A minibinder on the surface of a gammaproteobacterial endonuclease

The binder covers a patch of an endonuclease from Gammaproteobacteria where short strands meet helices and loops near the end of the chain. The strands present tryptophan and small aliphatic side chains, bordered by histidine, lysine and glutamines. The binder, a helical protein of 63 residues, meets this surface mainly with its second helix. All structures and binding effects described here are computed predictions, and none has been measured.

Target sequence: MNWSVYIIIASDHSLYTGITTDICRRWKQHSDGKGGARYFRGRKPTWLAYFEPGHDRSTASRREAEIKKWPKQKKQALLQSDSNQVSQLNGLLPTAT

Starting binder: LLEEIKRKVDSPRRKGLSFEAIVSTVWLQMAESKESKELREIAENASPEEFVELVREALRELQ

Structure prediction before any mutation:
Amino acid sequence: MNWSVYIIIASDHSLYTGITTDICRRWKQHSDGKGGARYFRGRKPTWLAYFEPGHDRSTASRREAEIKKWPKQKKQALLQSDSNQVSQLNGLLPTAT
Amino acid sequence: LLEEIKRKVDSPRRKGLSFEAIVSTVWLQMAESKESKELREIAENASPEEFVELVREALRELQ
Repeated sequence: MNWSVYIIIASDHSLYTGITTDICRRWKQHSDGKGGARYFRGRKPTWLAYFEPGHDRSTASRREAEIKKWPKQKKQALLQSDSNQVSQLNGLLPTAT
Repeated sequence: LLEEIKRKVDSPRRKGLSFEAIVSTVWLQMAESKESKELREIAENASPEEFVELVREALRELQ
């Protein structure tokens, strides 16, 4: 129940999908380049655009895999859906640092 | 410029998206705009803080 699915908009406009138990820590890892995904070695995370809490590890992994298969336009539609709980993350708008 | 941003934020605002979702959605739309190089450059060159303020101002004018 403490797993979340998230999507980051990167500087090259791509959408990175991941899962985590601690979105604040994970965002800092990607943004600082310390312990973040290799995906962000050539592109910067710009916006934390999607947050879907309430998963366990198994359901989060399945949701991540499902979303990763979607075309970009479908991922973009997800950002605008009622399932997006990014508003719960006060203070995580990417004000660098 | 602000009028173009207001047009971009109006639809997600009417859909009831949170401020955070509006910011990221509009940023991506502007960054990939086919209609205006100026909009693409604003998205690419603005700091996150500057872009947040642009969206906030546009929302204030729509209220």

Each mutant is made from the incumbent, the best design so far, and compared with it. Substitutions are always in the binder and are carried forward only when the mutant ranks better.

E44→P, in the third helix, ranks far worse. The glutamate hydrogen-bonds to the target's H13, whereas the mutant cannot be placed on the target with confidence. Proline offers no equivalent polar group and lacks the backbone NH that a helix uses, so either the lost bond or a distorted helix could be responsible.

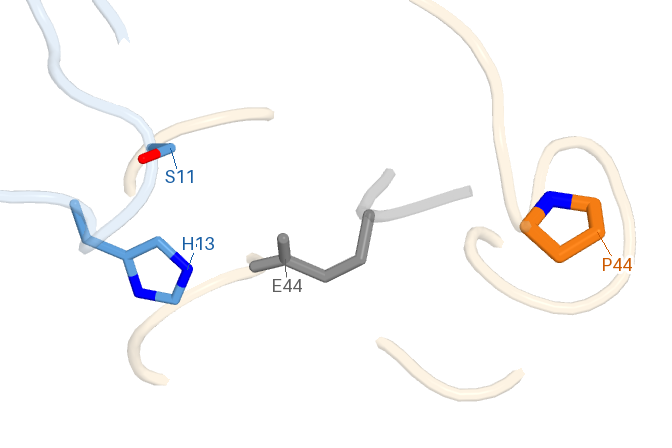
E44→P laid onto the earlier pose near target S11 and H13, with the old side chain gray, the new one orange and target residues blue. Throughout, dashed lines are the polar contacts of just the one model drawn; a bond that most other predictions lack is treated as absent in the text.

F51→P, in the fourth helix, also ranks far worse. Phenylalanine rests against the target's W47, a natural pairing of aromatic rings, and with proline no reliable complex emerges. The substitution probably both removes a broad nonpolar surface and disturbs the helix carrying it.

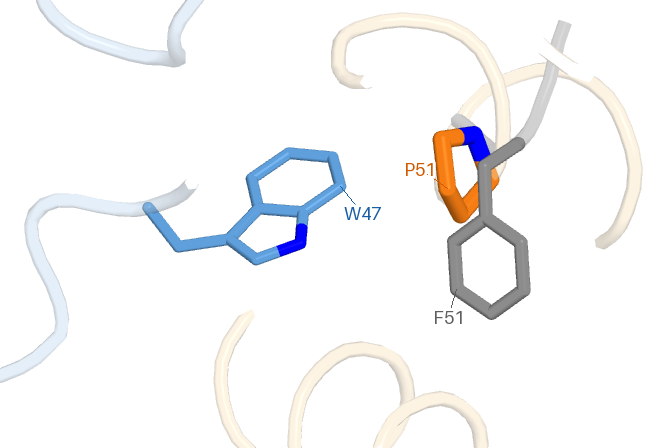
F51→P laid onto the earlier pose beside target W47.

With S24→P, in the second helix, predicted affinity rises, and the mutant becomes the incumbent. Serine and proline both lie against the target's W47 and A49, but a compact nonpolar ring plausibly suits those neighbours better than a hydroxyl. Other contacts appear as well: binder E20 reaches target V86, and binder E49 and V52 reach target P94. Proline's effect evidently depends on its setting.

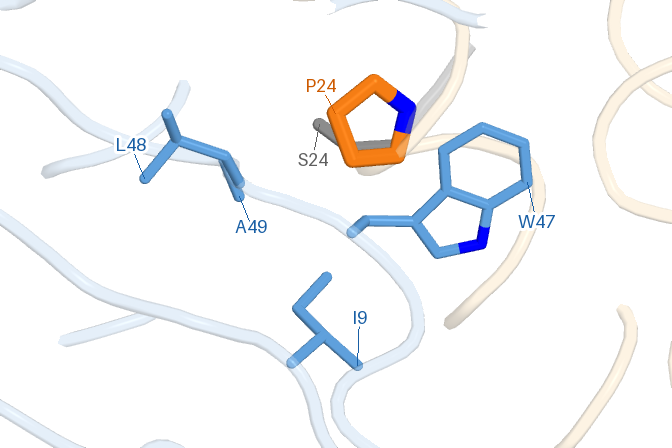
S24→P with target I9, W47, L48 and A49.

A21→F, in the same helix, ranks far worse. Alanine only grazes the target's L79, N84 and V86, while phenylalanine presses on L79 and Q80. Binder S18 gains a hydrogen bond to target S87, but binder K15 and L17 lose hold of target Q80, and binder F19 leaves target L93. The large ring seems to make its contacts by displacing others.

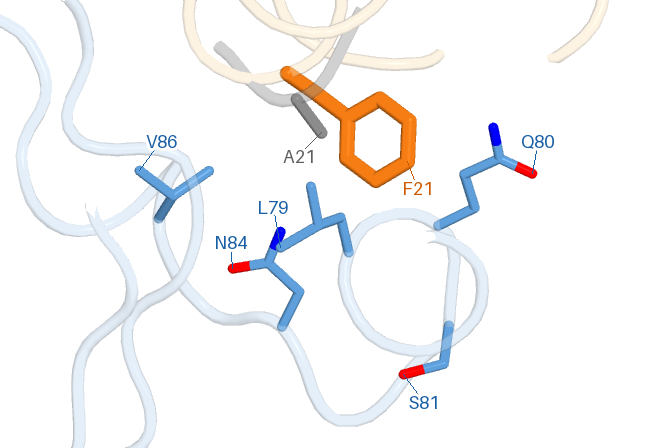
A21→F with target L79, Q80, S81, N84 and V86.

Predicted affinity falls steeply with E20→T + A31→Q, at opposite ends of the second helix. The shorter threonine keeps glutamate's contacts with target V86 and S87, loses L93 and hydrogen-bonds to N90. Glutamine adds a hydrogen bond to target H13, which alanine merely lies against. Nearby, binder E32 stops packing on that histidine and bonds to target Q76. New hydrogen bonds thus guarantee nothing, perhaps because polar groups must shed water to form them, and neither substitution can be blamed individually.

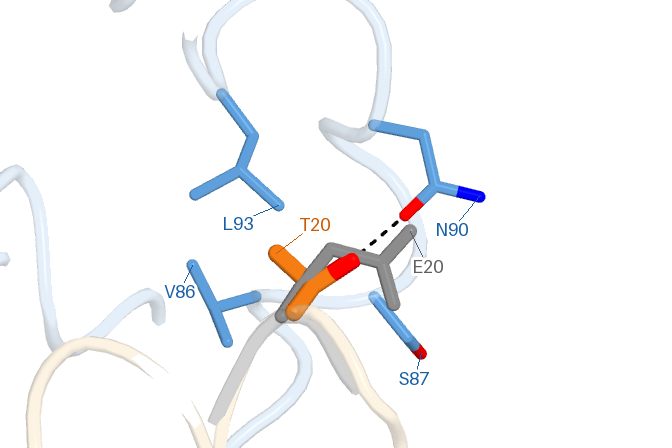
E20→T with target V86, S87, N90 and L93.

L17→K + T25→I ranks about level with the incumbent. In the loop before the second helix, lysine retains leucine's contact with target Q80, adding a hydrogen bond to its backbone and a salt bridge to target D82. Within the helix, isoleucine extends threonine's contact from Q80 to target L79. However, binder K15 loses its bond to Q80, so gains and losses may cancel.

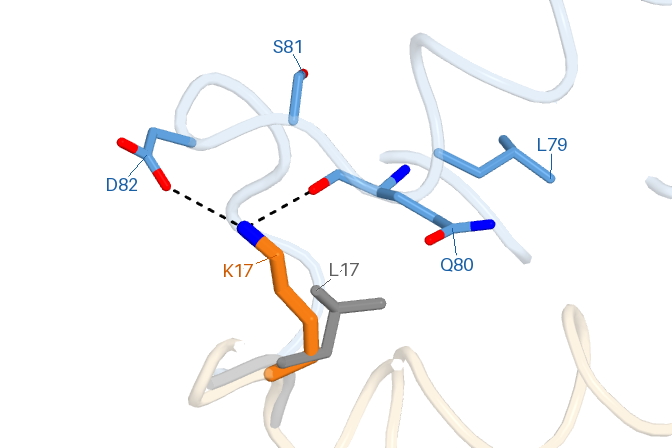
L17→K with target L79, Q80, S81 and D82.

V23→M, in the second helix, ranks worse. Both side chains touch the target's W47, but with methionine, binder F19, P48 and E49 lose their respective contacts with target L93, W47 and P94. The longer chain may crowd a space that valine already fills adequately.

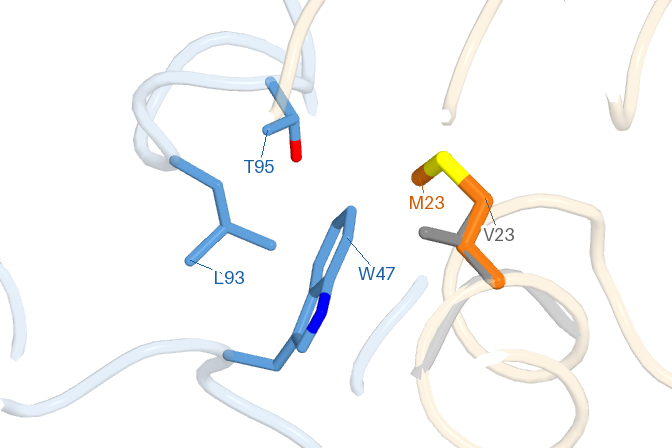
V23→M with target W47, L93 and T95.

E32→I, toward the end of that helix, leaves predicted affinity essentially unchanged. Isoleucine still lies against the target's H13 but cannot keep glutamate's salt bridge to target K72. That charge pair may contribute little, as is common where water competes for both partners.

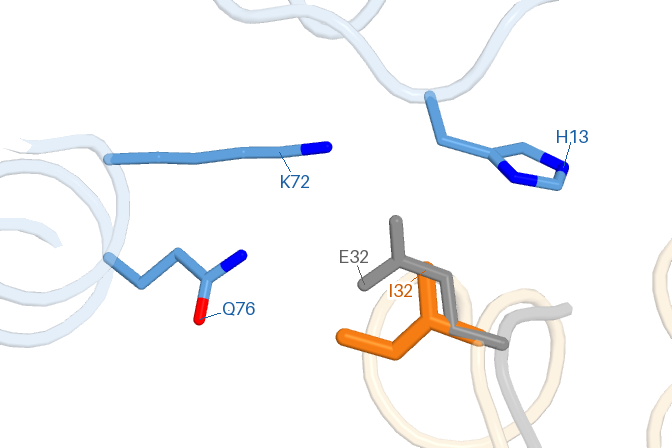
E32→I with target H13, K72 and Q76.

P24→G + P48→F ranks far worse. Glycine, having no side chain, all but loses proline's contact with the target's W47 and A49. In the fourth helix, phenylalanine keeps the contact with W47 and exchanges target P94 for T46. The surroundings shift too, as binder E20 moves onto W47 and binder W27 comes off it. A cavity at position 24 or excess bulk at 48 could each explain the decline.

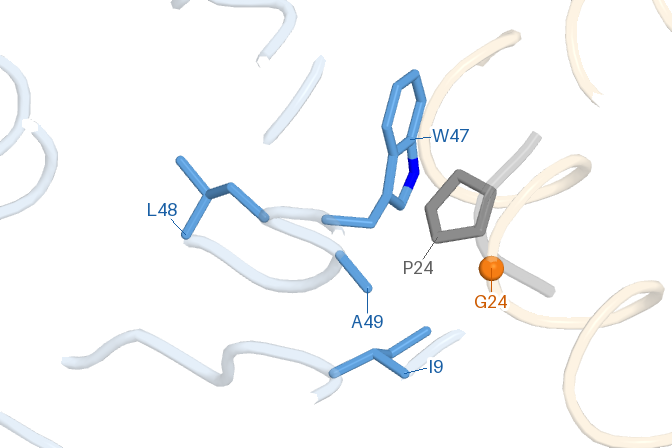
P24→G with target I9, W47, L48 and A49.

P48→N ranks better and joins P24 in the incumbent. Asparagine preserves proline's contacts with the target's W47 and P94 and adds a hydrogen bond to the backbone of T46. A short amide is well suited to a backbone partner, which moves less than a side chain. This bond plausibly outweighs the packing lost between binder F19 and target L93, and between binder E49 and V52 and target P94.

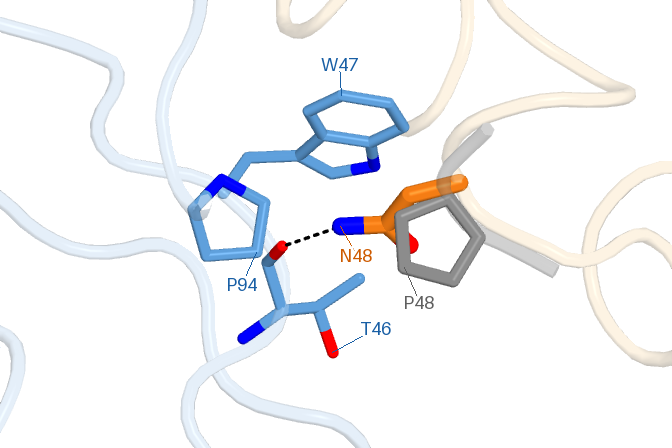
P48→N with target T46, W47 and P94.

Predicted affinity falls with V52→W, also in the fourth helix. Tryptophan meets the target's W47 just as valine does and finds no further partner. The contacts do not explain the loss, although the extra bulk may be awkward to accommodate.

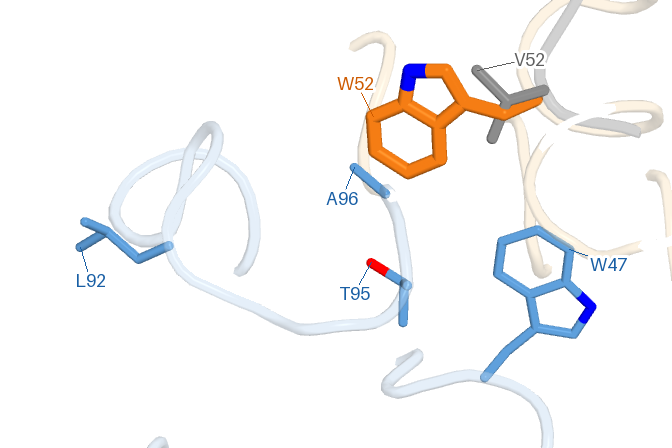
V52→W with target W47, L92, T95 and A96.

P24→I ranks far worse. Isoleucine keeps proline's contact with the target's A49 but loses W47. Binder K15, E20 and L28 also give up contacts with target Q80, V86 and H13, respectively. Losses this widespread suggest that the branched side chain unseats the helix, and that the site selects for shape as well as nonpolar character.

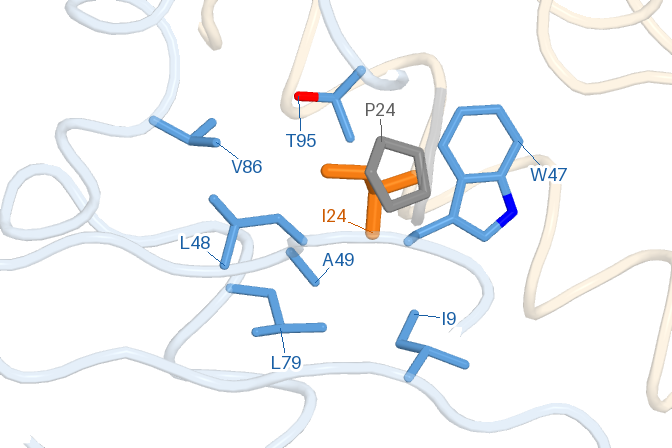
P24→I with target I9, W47, L48, A49, L79, V86 and T95.

With L2→R + T25→V, predicted affinity rises, and both substitutions pass into the incumbent. Position 2, in the first helix, makes no lasting contact with the target as either leucine or arginine. Valine replaces threonine's hydroxyl with a methyl group and touches target L79 as well as Q80. That nonpolar contact is an appealing explanation, but arginine could act through the binder's charge or stability, and the effects are not separated.

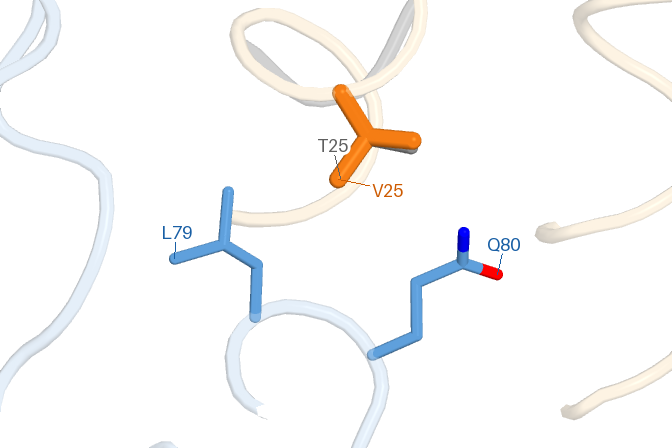
T25→V with target L79 and Q80.

S18→Y, in the loop before the second helix, ranks far worse. Serine just brushes the target's V86 and S87, and the tyrosine mutant has no trustworthy bound arrangement. The ring may not fit, or the loop may depend on serine, which often caps the start of a helix.

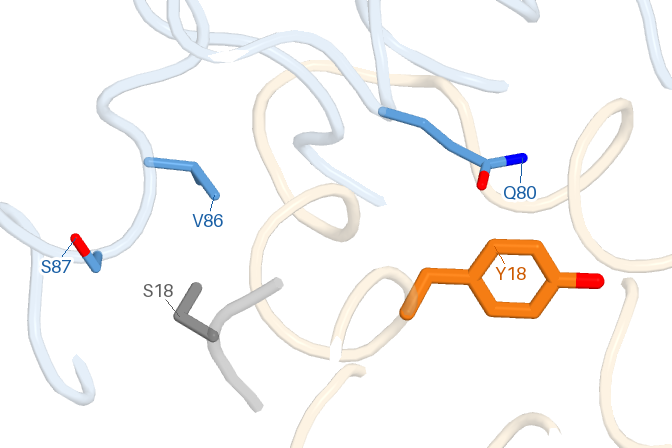
S18→Y laid onto the earlier pose near target Q80, V86 and S87.

V25→L makes little difference to the ranking. Leucine keeps valine's contact with the target's Q80 but not with L79, which suggests that touching L79 is not decisive in itself.

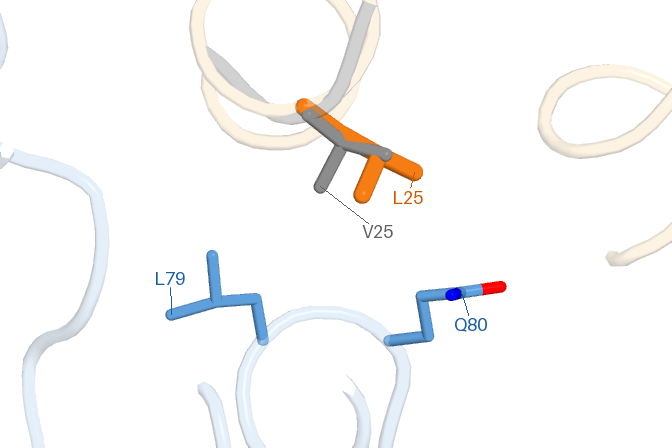
V25→L with target L79 and Q80.

V25→I likewise ranks about the same. Isoleucine branches close to the backbone, like valine, and retains both target L79 and Q80. This position appears tolerant of several aliphatic shapes, with no reward for an extra carbon.

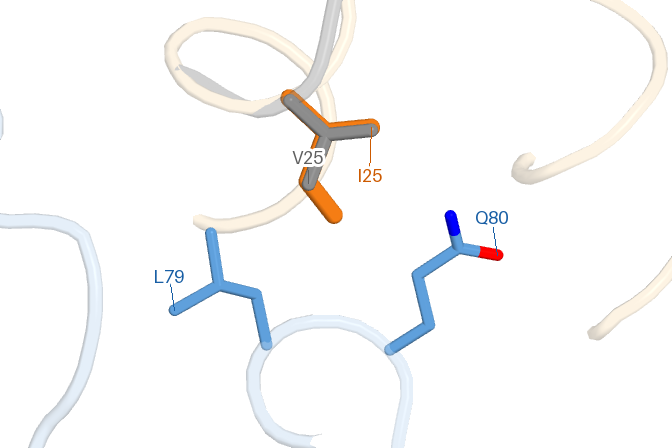
V25→I with target L79 and Q80.

W27→I, in the middle of the second helix, sends predicted affinity sharply down. Tryptophan spans the target's I9, H13, T46 and W47, whereas isoleucine hardly reaches even H13. Binder L28, E32 and A43 find new contacts, but binder E20 leaves target V86 and S87, and E32 loses a hydrogen bond to H13. A smaller aliphatic group apparently cannot replace the broad, flat indole.

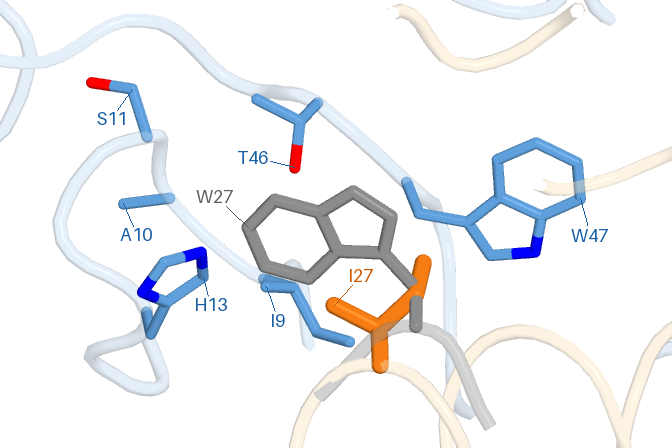
W27→I with target I9, A10, S11, H13, T46 and W47.

The best design overall carries L2→R + S24→P + T25→V + P48→N. It ranks far better than the starting binder, and its interface is predicted with confidence.

Final binder: LREEIKRKVDSPRRKGLSFEAIVPVVWLQMAESKESKELREIAENASNEEFVELVREALRELQ

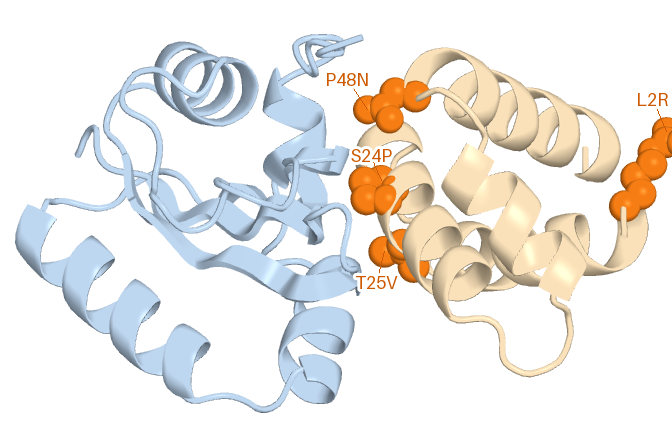
The final complex, with the target pale blue, the binder pale orange and side chains that differ from the start shown as orange spheres.

The predictions favor a close nonpolar fit around the target's W47 and neighbouring strands. On the binder, this means a broad aromatic ring at 27, compact proline at 24, phenylalanine retained at 51 and modest valines at 23 and 52, with L28 lying against target I9, H13 and Q76. Among the polar contacts, they favor asparagine at 48 for the backbone of target T46, and keeping E44 beside target H13 and K15 beside target Q80. Valine, leucine and isoleucine serve about equally at binder position 25, and the salt bridge from 32 appears dispensable. They disfavor large rings at binder positions 18 and 21, extra bulk at 23, 24 and 52, and proline at 44 or 51.